# Shaping a minibinder against NADH dehydrogenase subunit E

The target is NADH dehydrogenase subunit E from Acidobacteriota, or possibly one domain of it.

Target sequence: MPTFADVLTPEFDRQADAIIARYPQKRSAILPLLHLVQNACNYVPEDGMRFIAKKLGLNMNDVYETLTFYSMLFTEPIGTYHIQLCRTISCYLCGAPQIREHLEKRLGIRPGQKTPDGRFRLSEVECIGACSAAPAMQINFDFHEHLTPEKVDAILDALP

The starting minibinder, 64 residues long: GHHHRRSRIRALIREHIELMANKPEEQLSEEEARLLFGMSKEQFARLSPRQRRRRIARYYARRR

The two are predicted to dock like this:
Amino acid sequence: MPTFADVLTPEFDRQADAIIARYPQKRSAILPLLHLVQNACNYVPEDGMRFIAKKLGLNMNDVYETLTFYSMLFTEPIGTYHIQLCRTISCYLCGAPQIREHLEKRLGIRPGQKTPDGRFRLSEVECIGACSAAPAMQINFDFHEHLTPEKVDAILDALP
Amino acid sequence: GHHHRRSRIRALIREHIELMANKPEEQLSEEEARLLFGMSKEQFARLSPRQRRRRIARYYARRR
Repeated sequence: MPTFADVLTPEFDRQADAIIARYPQKRSAILPLLHLVQNACNYVPEDGMRFIAKKLGLNMNDVYETLTFYSMLFTEPIGTYHIQLCRTISCYLCGAPQIREHLEKRLGIRPGQKTPDGRFRLSEVECIGACSAAPAMQINFDFHEHLTPEKVDAILDALP
Repeated sequence: GHHHRRSRIRALIREHIELMANKPEEQLSEEEARLLFGMSKEQFARLSPRQRRRRIARYYARRR
């Protein structure tokens, strides 16, 4: 996992400025910039927060408050594969607890935890309007629907 | 206080949602589409502004 110092190249700096230029007010770019840093470092480290604060003319408290307000932004490394299992009522009724138990057994962790090697993070998340796709999970940016224990194993076995 | 800080953060999110919902396809990046929704730029561009607002709002409403 690279440090922010390793990530902060002239190209990264230009990429941040290009993002800011898309917004009428530069402070409105705070969320895209937080995601830019998180995608590069697997989380938003303190020096990444300082970089954003300087770029946008904000103090560190403004950046930290925004960062910690949203569950999709992390102050510690996420892990290689972030599994987000839907726990809405519709997913619950369609078998999400069975999928959660299967994931827990397969990975040796509970929701909220990472595997010791940092490869997987397991989370349960609220998901609006997913009944027709239930049970569903997201791994990083990829959505997986109509889950069974067998399908979960096939999906995890295929990951690099 | 807490109410003023949350109000400021929510205003930032509304601005971001409106910008993304109304962004012309030529200004949308593949990274933005995949980061927020797990779809291609072309797929995201075909959504109506109302559909975009719903998906962006859902992404940021997730709780751990």

The site spans the target's helices around R22, H35 and F69, loops carrying Y23, Y70, S71 and F141, and strands bearing Q84 and Q138. All structures and binding effects here are computed, and none has been measured. Each step mutates the binder, starting from the best design so far, called the parent.

## Helix 1 and the loop after it

Step 1 changes I to L at positions 9 and 13, and this variant is predicted to be the stronger binder. L9 still packs against the target's F69, adds T66 and trades packing on Y70 for a backbone hydrogen bond. L13 keeps target Y70 but leaves L31. Leucine may sit more comfortably in this helix, though the two effects cannot be separated. Both carry forward.

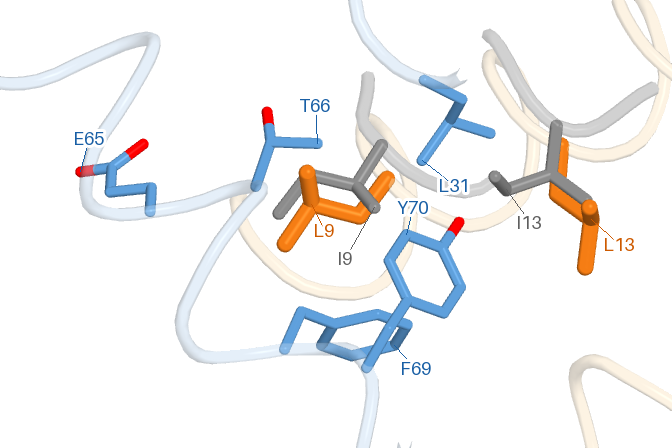
I to L at positions 9 and 13 near target T66, F69 and Y70, with old side chains gray, new ones orange and target residues blue. Each close-up shows one of several predicted models, with close polar atoms joined by dashes; the discussion ignores those that don't recur across predictions.

With Q to Y at position 27 in step 2, the modelled complex holds about as well as before. Glutamine only grazes the target's R22, while tyrosine hydrogen bonds to its backbone and packs against R22 and Y23. The extra contacts bring no clear gain, and the parent stays.

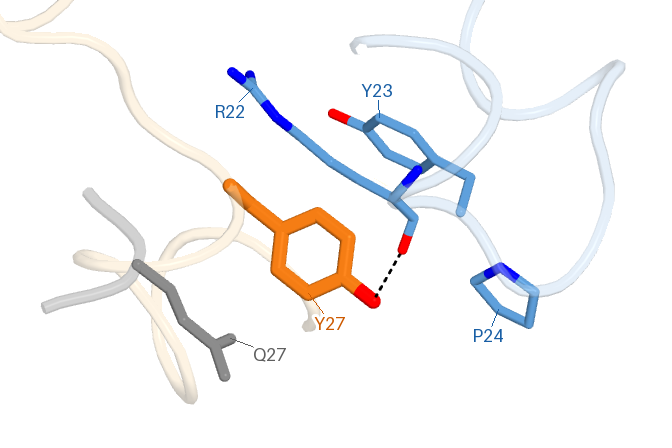
Q to Y at position 27, overlaid near target R22, Y23 and P24.

In step 3, L to Y at position 19 with R to P at position 63 appears detrimental to predicted binding. L19 rests on the target's Y23 and P24 in the parent, but the variant has no reliable pose, so contacts cannot explain the loss. The pair is dropped.

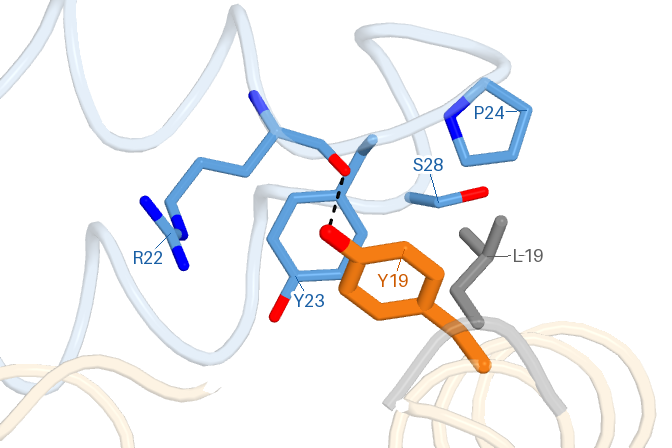
L to Y at position 19 near target R22, Y23 and P24.

Step 4 combines L to Y at position 19 with Q to E at position 51, which favors binding in the model. Y19 packs against the target's R22 and Y23, plausible partners for a ring, while position 51 makes no lasting contact either way. Both are kept. In hindsight, proline may have been the trouble in step 3.

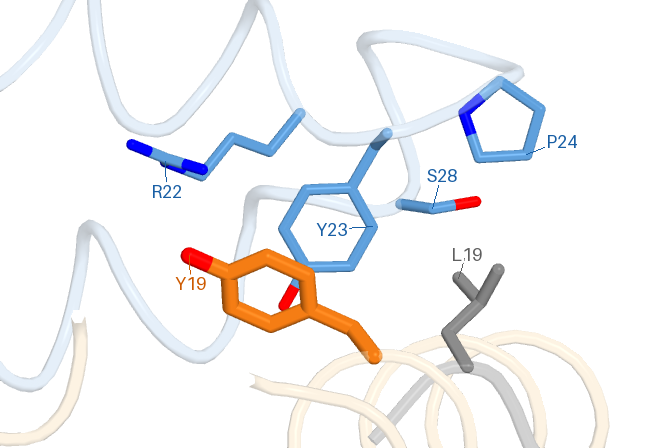
L to Y at position 19 beside target R22, Y23 and P24.

## The tail, helix 2 and the loop before it

Step 5 changes R to M at position 62, giving a much weaker predicted binder. Arginine hydrogen bonds to the target's Q84 and Q138, and through its backbone to S71. Methionine cannot replace those side-chain bonds, and it ends up on target F69 as the pose shifts. R62 probably anchors the tail, and it stays.

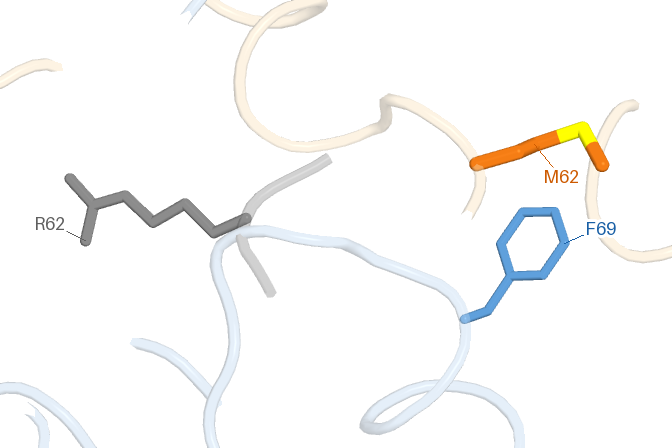
R to M at position 62, overlaid near target F69.

Step 6 brings S to E at position 29 and E to F at position 31, and the modelled complex strengthens. Position 29, previously without a steady partner, gains a salt bridge to the target's R22 and a hydrogen bond to Q15. Position 31 moves from target F141 to I19, H35, L36 and N39, a partly greasy patch that should suit a ring. Either could account for the gain, and both join the parent.

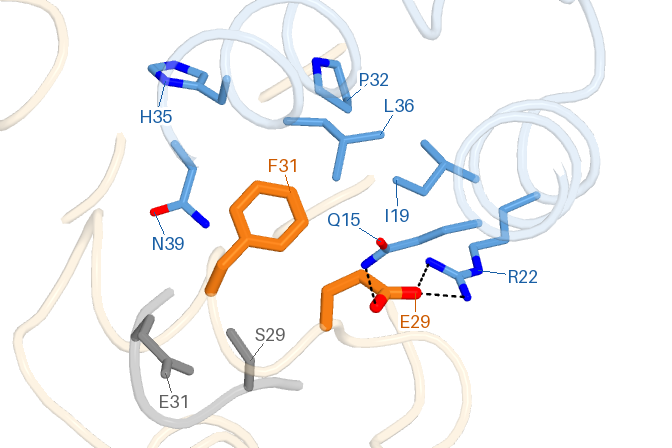
S to E at position 29 and E to F at position 31 among target I19, R22, H35 and L36.

Step 7 tries Q to Y at position 27 again, and it appears beneficial to predicted binding. Glutamine already touches the target's R22 in this parent, and tyrosine extends the packing to Y23. Its contacts match those in step 2, so the benefit probably depends on the mutations acquired since. Y27 is kept.

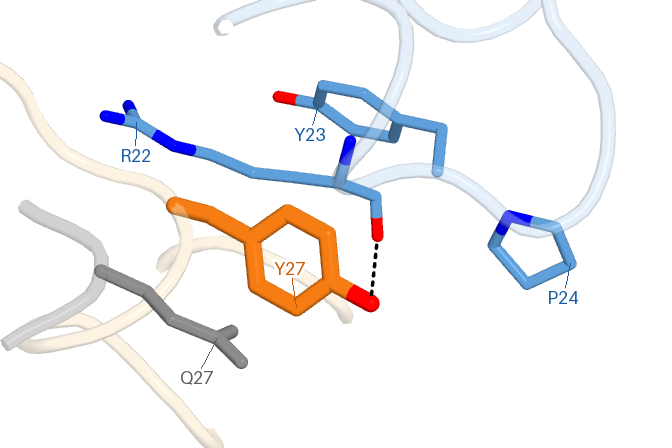
Q to Y at position 27, overlaid beside target R22, Y23 and P24.

## Helix 4 and helix 1

In step 8, E to V at position 26 with Y to I at position 59 strongly disfavors binding in the model. Position 26 only brushes the target's R22 in either form. Y59 hydrogen bonds to target H35 and packs on H35 and M72, whereas isoleucine meets F141 instead. Losing the tyrosine is the likelier cause, and neither mutation is retained.

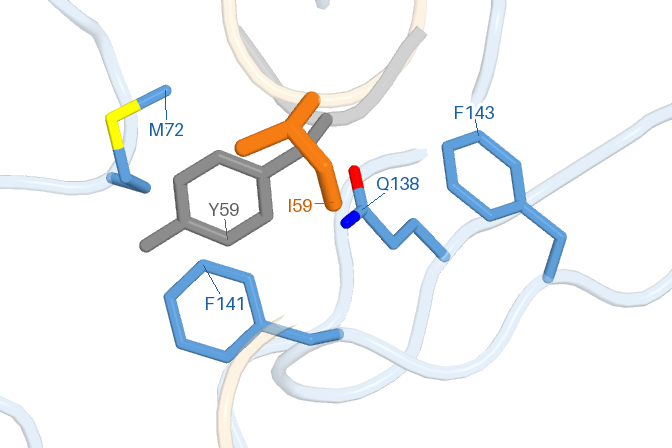
Y to I at position 59, overlaid near target M72, Q138 and F141.

Step 9 changes Y to F at position 19 and K to G at position 23, and the variant is predicted to be weaker. F19 keeps tyrosine's packing on the target's Y23 and P24, and binder position 23 has no steady partner. Binder Y27 loses touch with target Y23, perhaps because glycine loosens the loop, but the contacts explain little. The parent stands.

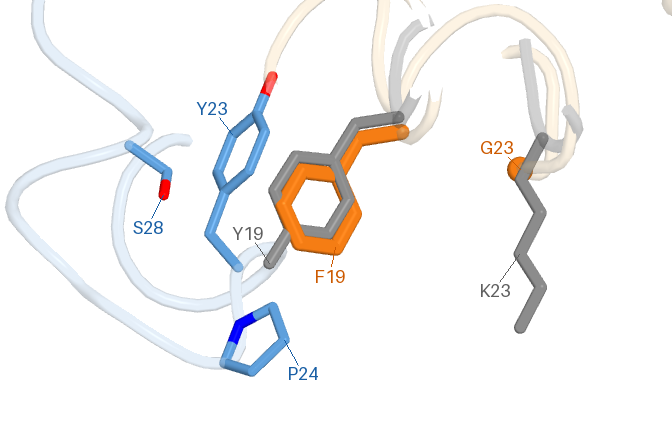
Y to F at position 19 and K to G at position 23, with target Y23, P24 and S28.

Owing to Y to F at position 60 in step 10, the modelled complex weakens sharply. The ring still packs on the target's L31, H35 and Y70, but the hydrogen bond to H35 is gone. Since only a hydroxyl is removed, that bond is the likely reason. Y60 stays.

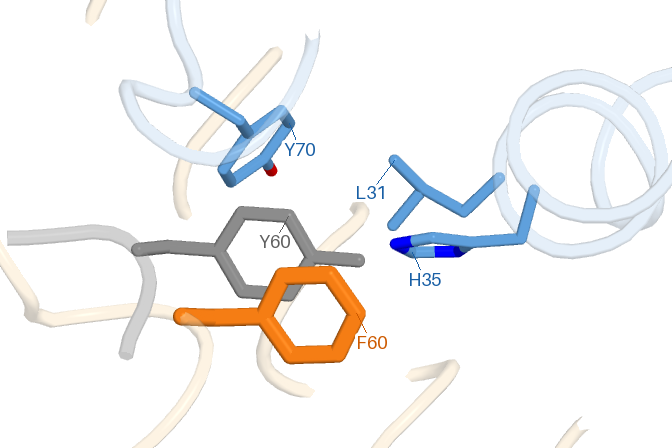
Y to F at position 60 against target L31, H35 and Y70.

In step 11, L to R at position 13 with Y to P at position 60 appears highly detrimental to predicted binding. R13 adds the target's F69 to its contact with Y70. Proline gives up all of tyrosine's partners and meets target S71 and V125 in a shifted pose. It may also disrupt helix 4, though the arginine could share the blame. Both are discarded.

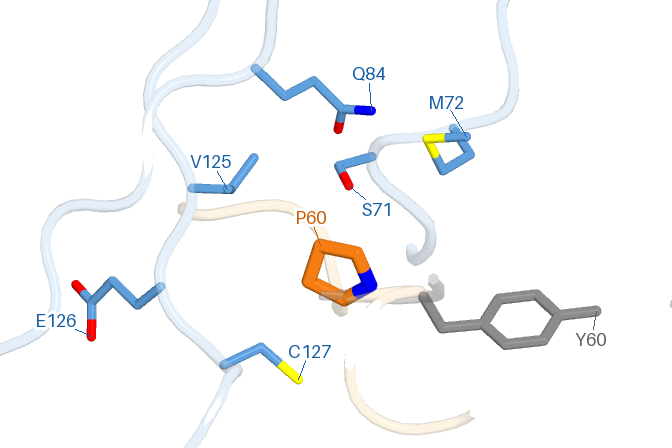
Y to P at position 60, overlaid near target S71, M72 and V125.

## Helix 2 and the two ends of the binder

Step 12 pairs Y to L at position 19 with L to I at position 35, which strongly disfavors modelled binding. L19 holds the target's Y23 but loses P24. I35 keeps target F141 and adds H35 and N39, yet loses the backbone hydrogen bond to Q138. Either loss could matter, and the parent is unchanged.

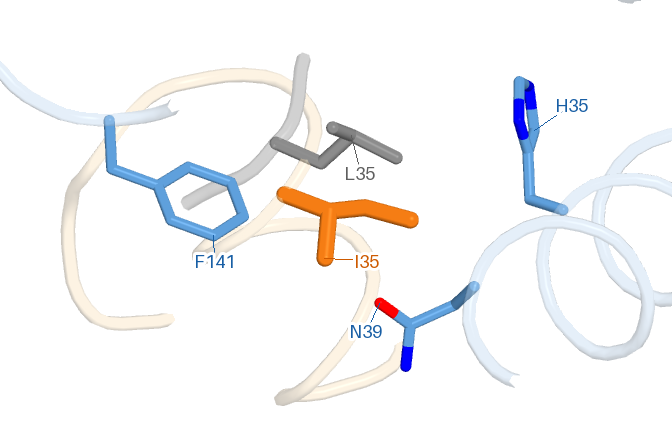
L to I at position 35 near target H35, N39 and F141.

Step 13 changes M to V at position 20 and R to Q at position 63, for a binder predicted to be neither stronger nor weaker. M20 only skims the target's Y23 and P32, and valine has no steady contact. Position 63 stays loosely near target S71, E124 and V125. Such marginal contacts probably leave little to lose. The parent is retained.

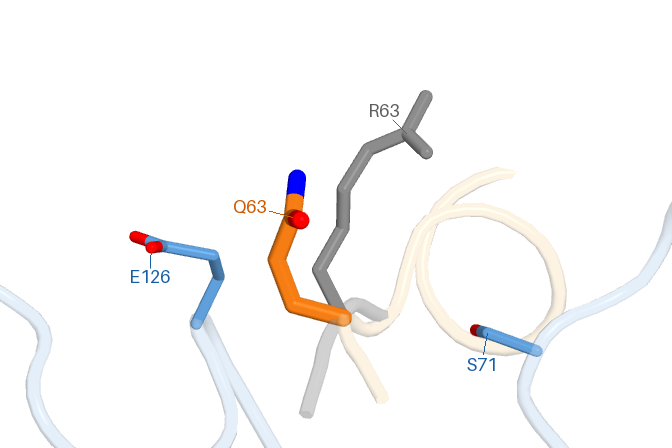
R to Q at position 63 near target S71 and E126.

With F to I at position 31 and E to T at position 32 in step 14, the predicted complex becomes far weaker. Isoleucine leaves the target's H35, L36 and N39 for F141, while position 32 hardly touches the target in either form. The smaller side chain probably cannot fill the ring's place, and the pair is dropped.

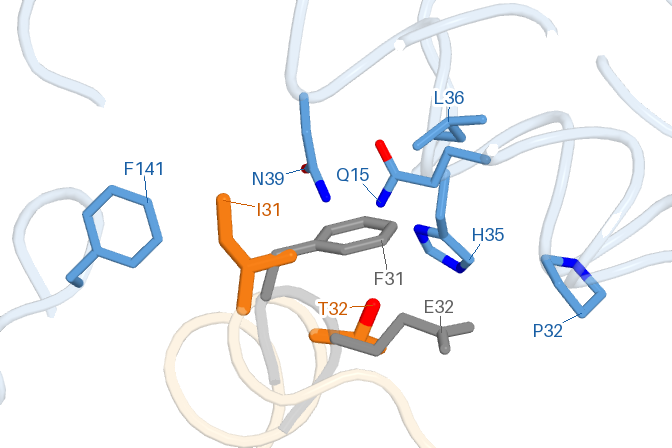
F to I at position 31 and E to T at position 32 near target H35, L36, N39 and F141.

In step 15, E to L at position 15 with Y to F at position 60 appears very damaging to predicted binding. The hydrogen bonds from E15 to the target's S28 and from Y60 to H35 both vanish. The position 60 mutation is costly alone, so leucine's share is unclear. Neither is kept.

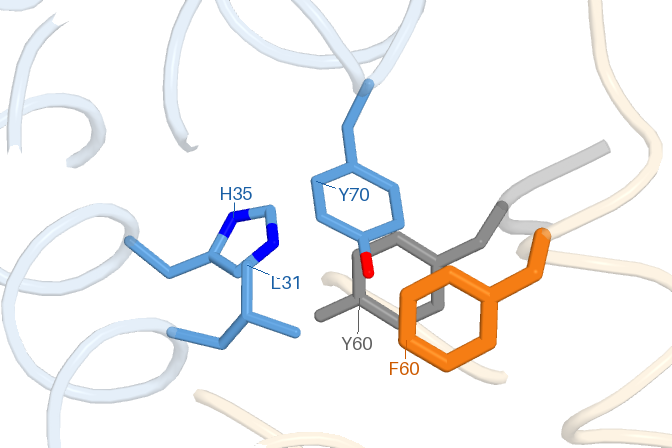
Y to F at position 60 beside target L31, H35 and Y70.

Step 16 makes F to V at position 31 and R to E at position 64, strongly disfavoring binding in the model. Like isoleucine, valine abandons the ring's patch for the target's F141. R64 hydrogen bonds to the backbone of target S71 and packs on F74 and S123, while glutamate finds no steady partner. Both losses probably count, and the parent stays.

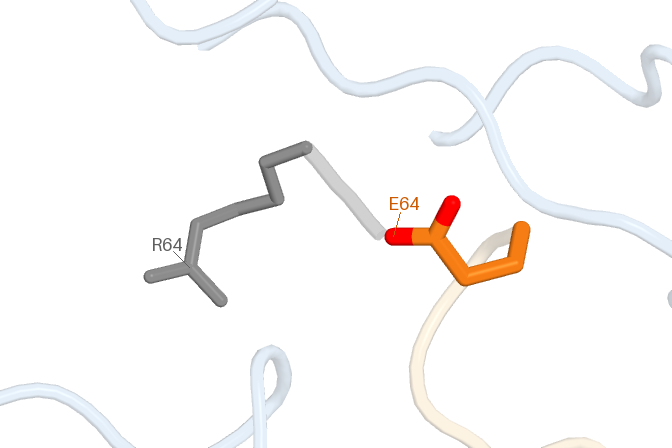
R to E at position 64, overlaid, with no target residue close enough to draw.

Step 17 changes E to F at position 15 and R to L at position 63, and this variant is predicted to be far weaker. F15 trades the hydrogen bond to the target's S28 for packing on Y23, and L63 settles on Y70. Binder Y19 and Y27 lose contacts, suggesting that the new ring disturbs their corner, though neither mutation is tested alone. Both are dropped.

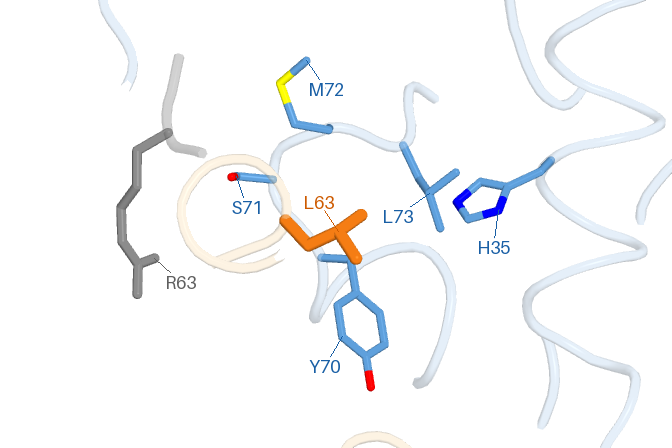
R to L at position 63, overlaid near target Y70, S71 and M72.

## The whole interface

The best design comes from step 7 and carries L9, L13, Y19, Y27, E29, F31 and E51. It is predicted to bind far better than the start, with a confidently modelled interface.

Final sequence: GHHHRRSRLRALLREHIEYMANKPEEYLEEFEARLLFGMSKEQFARLSPRERRRRIARYYARRR

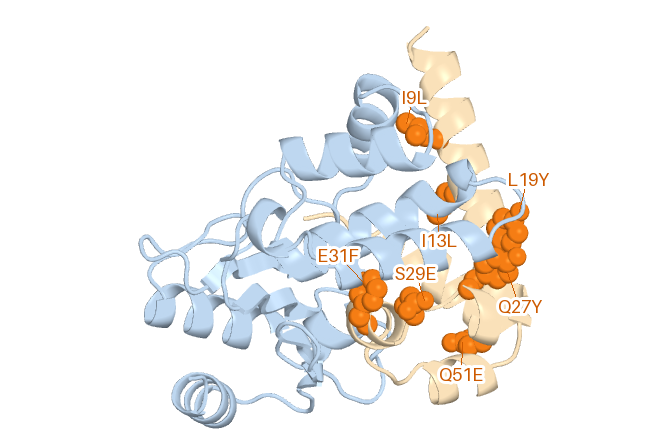
The final complex, with the target pale blue, the binder pale orange and mutated side chains as orange spheres.

The predictions most clearly favor three binder residues, each tested alone. Y60 supplies a ring and a hydroxyl for the target's H35, R62 offers hydrogen bonds to target Q84 and Q138, and Y27 lies against target R22 and Y23, helping only in the later parent.

Paired mutations give softer support for leucines at binder positions 9, 13 and 35, tyrosines at 19 and 59, a large ring at 31, glutamates at 15 and 29, and arginine at 64. Positions 20 and 63 tolerate valine and glutamine together.

The predictions argue against shrinking the rings, putting proline in helix 4 or the tail, and trading hydrogen-bonding side chains for purely greasy ones. They favor a binder that covers this target's hydrophobic patches while still giving its polar groups a partner.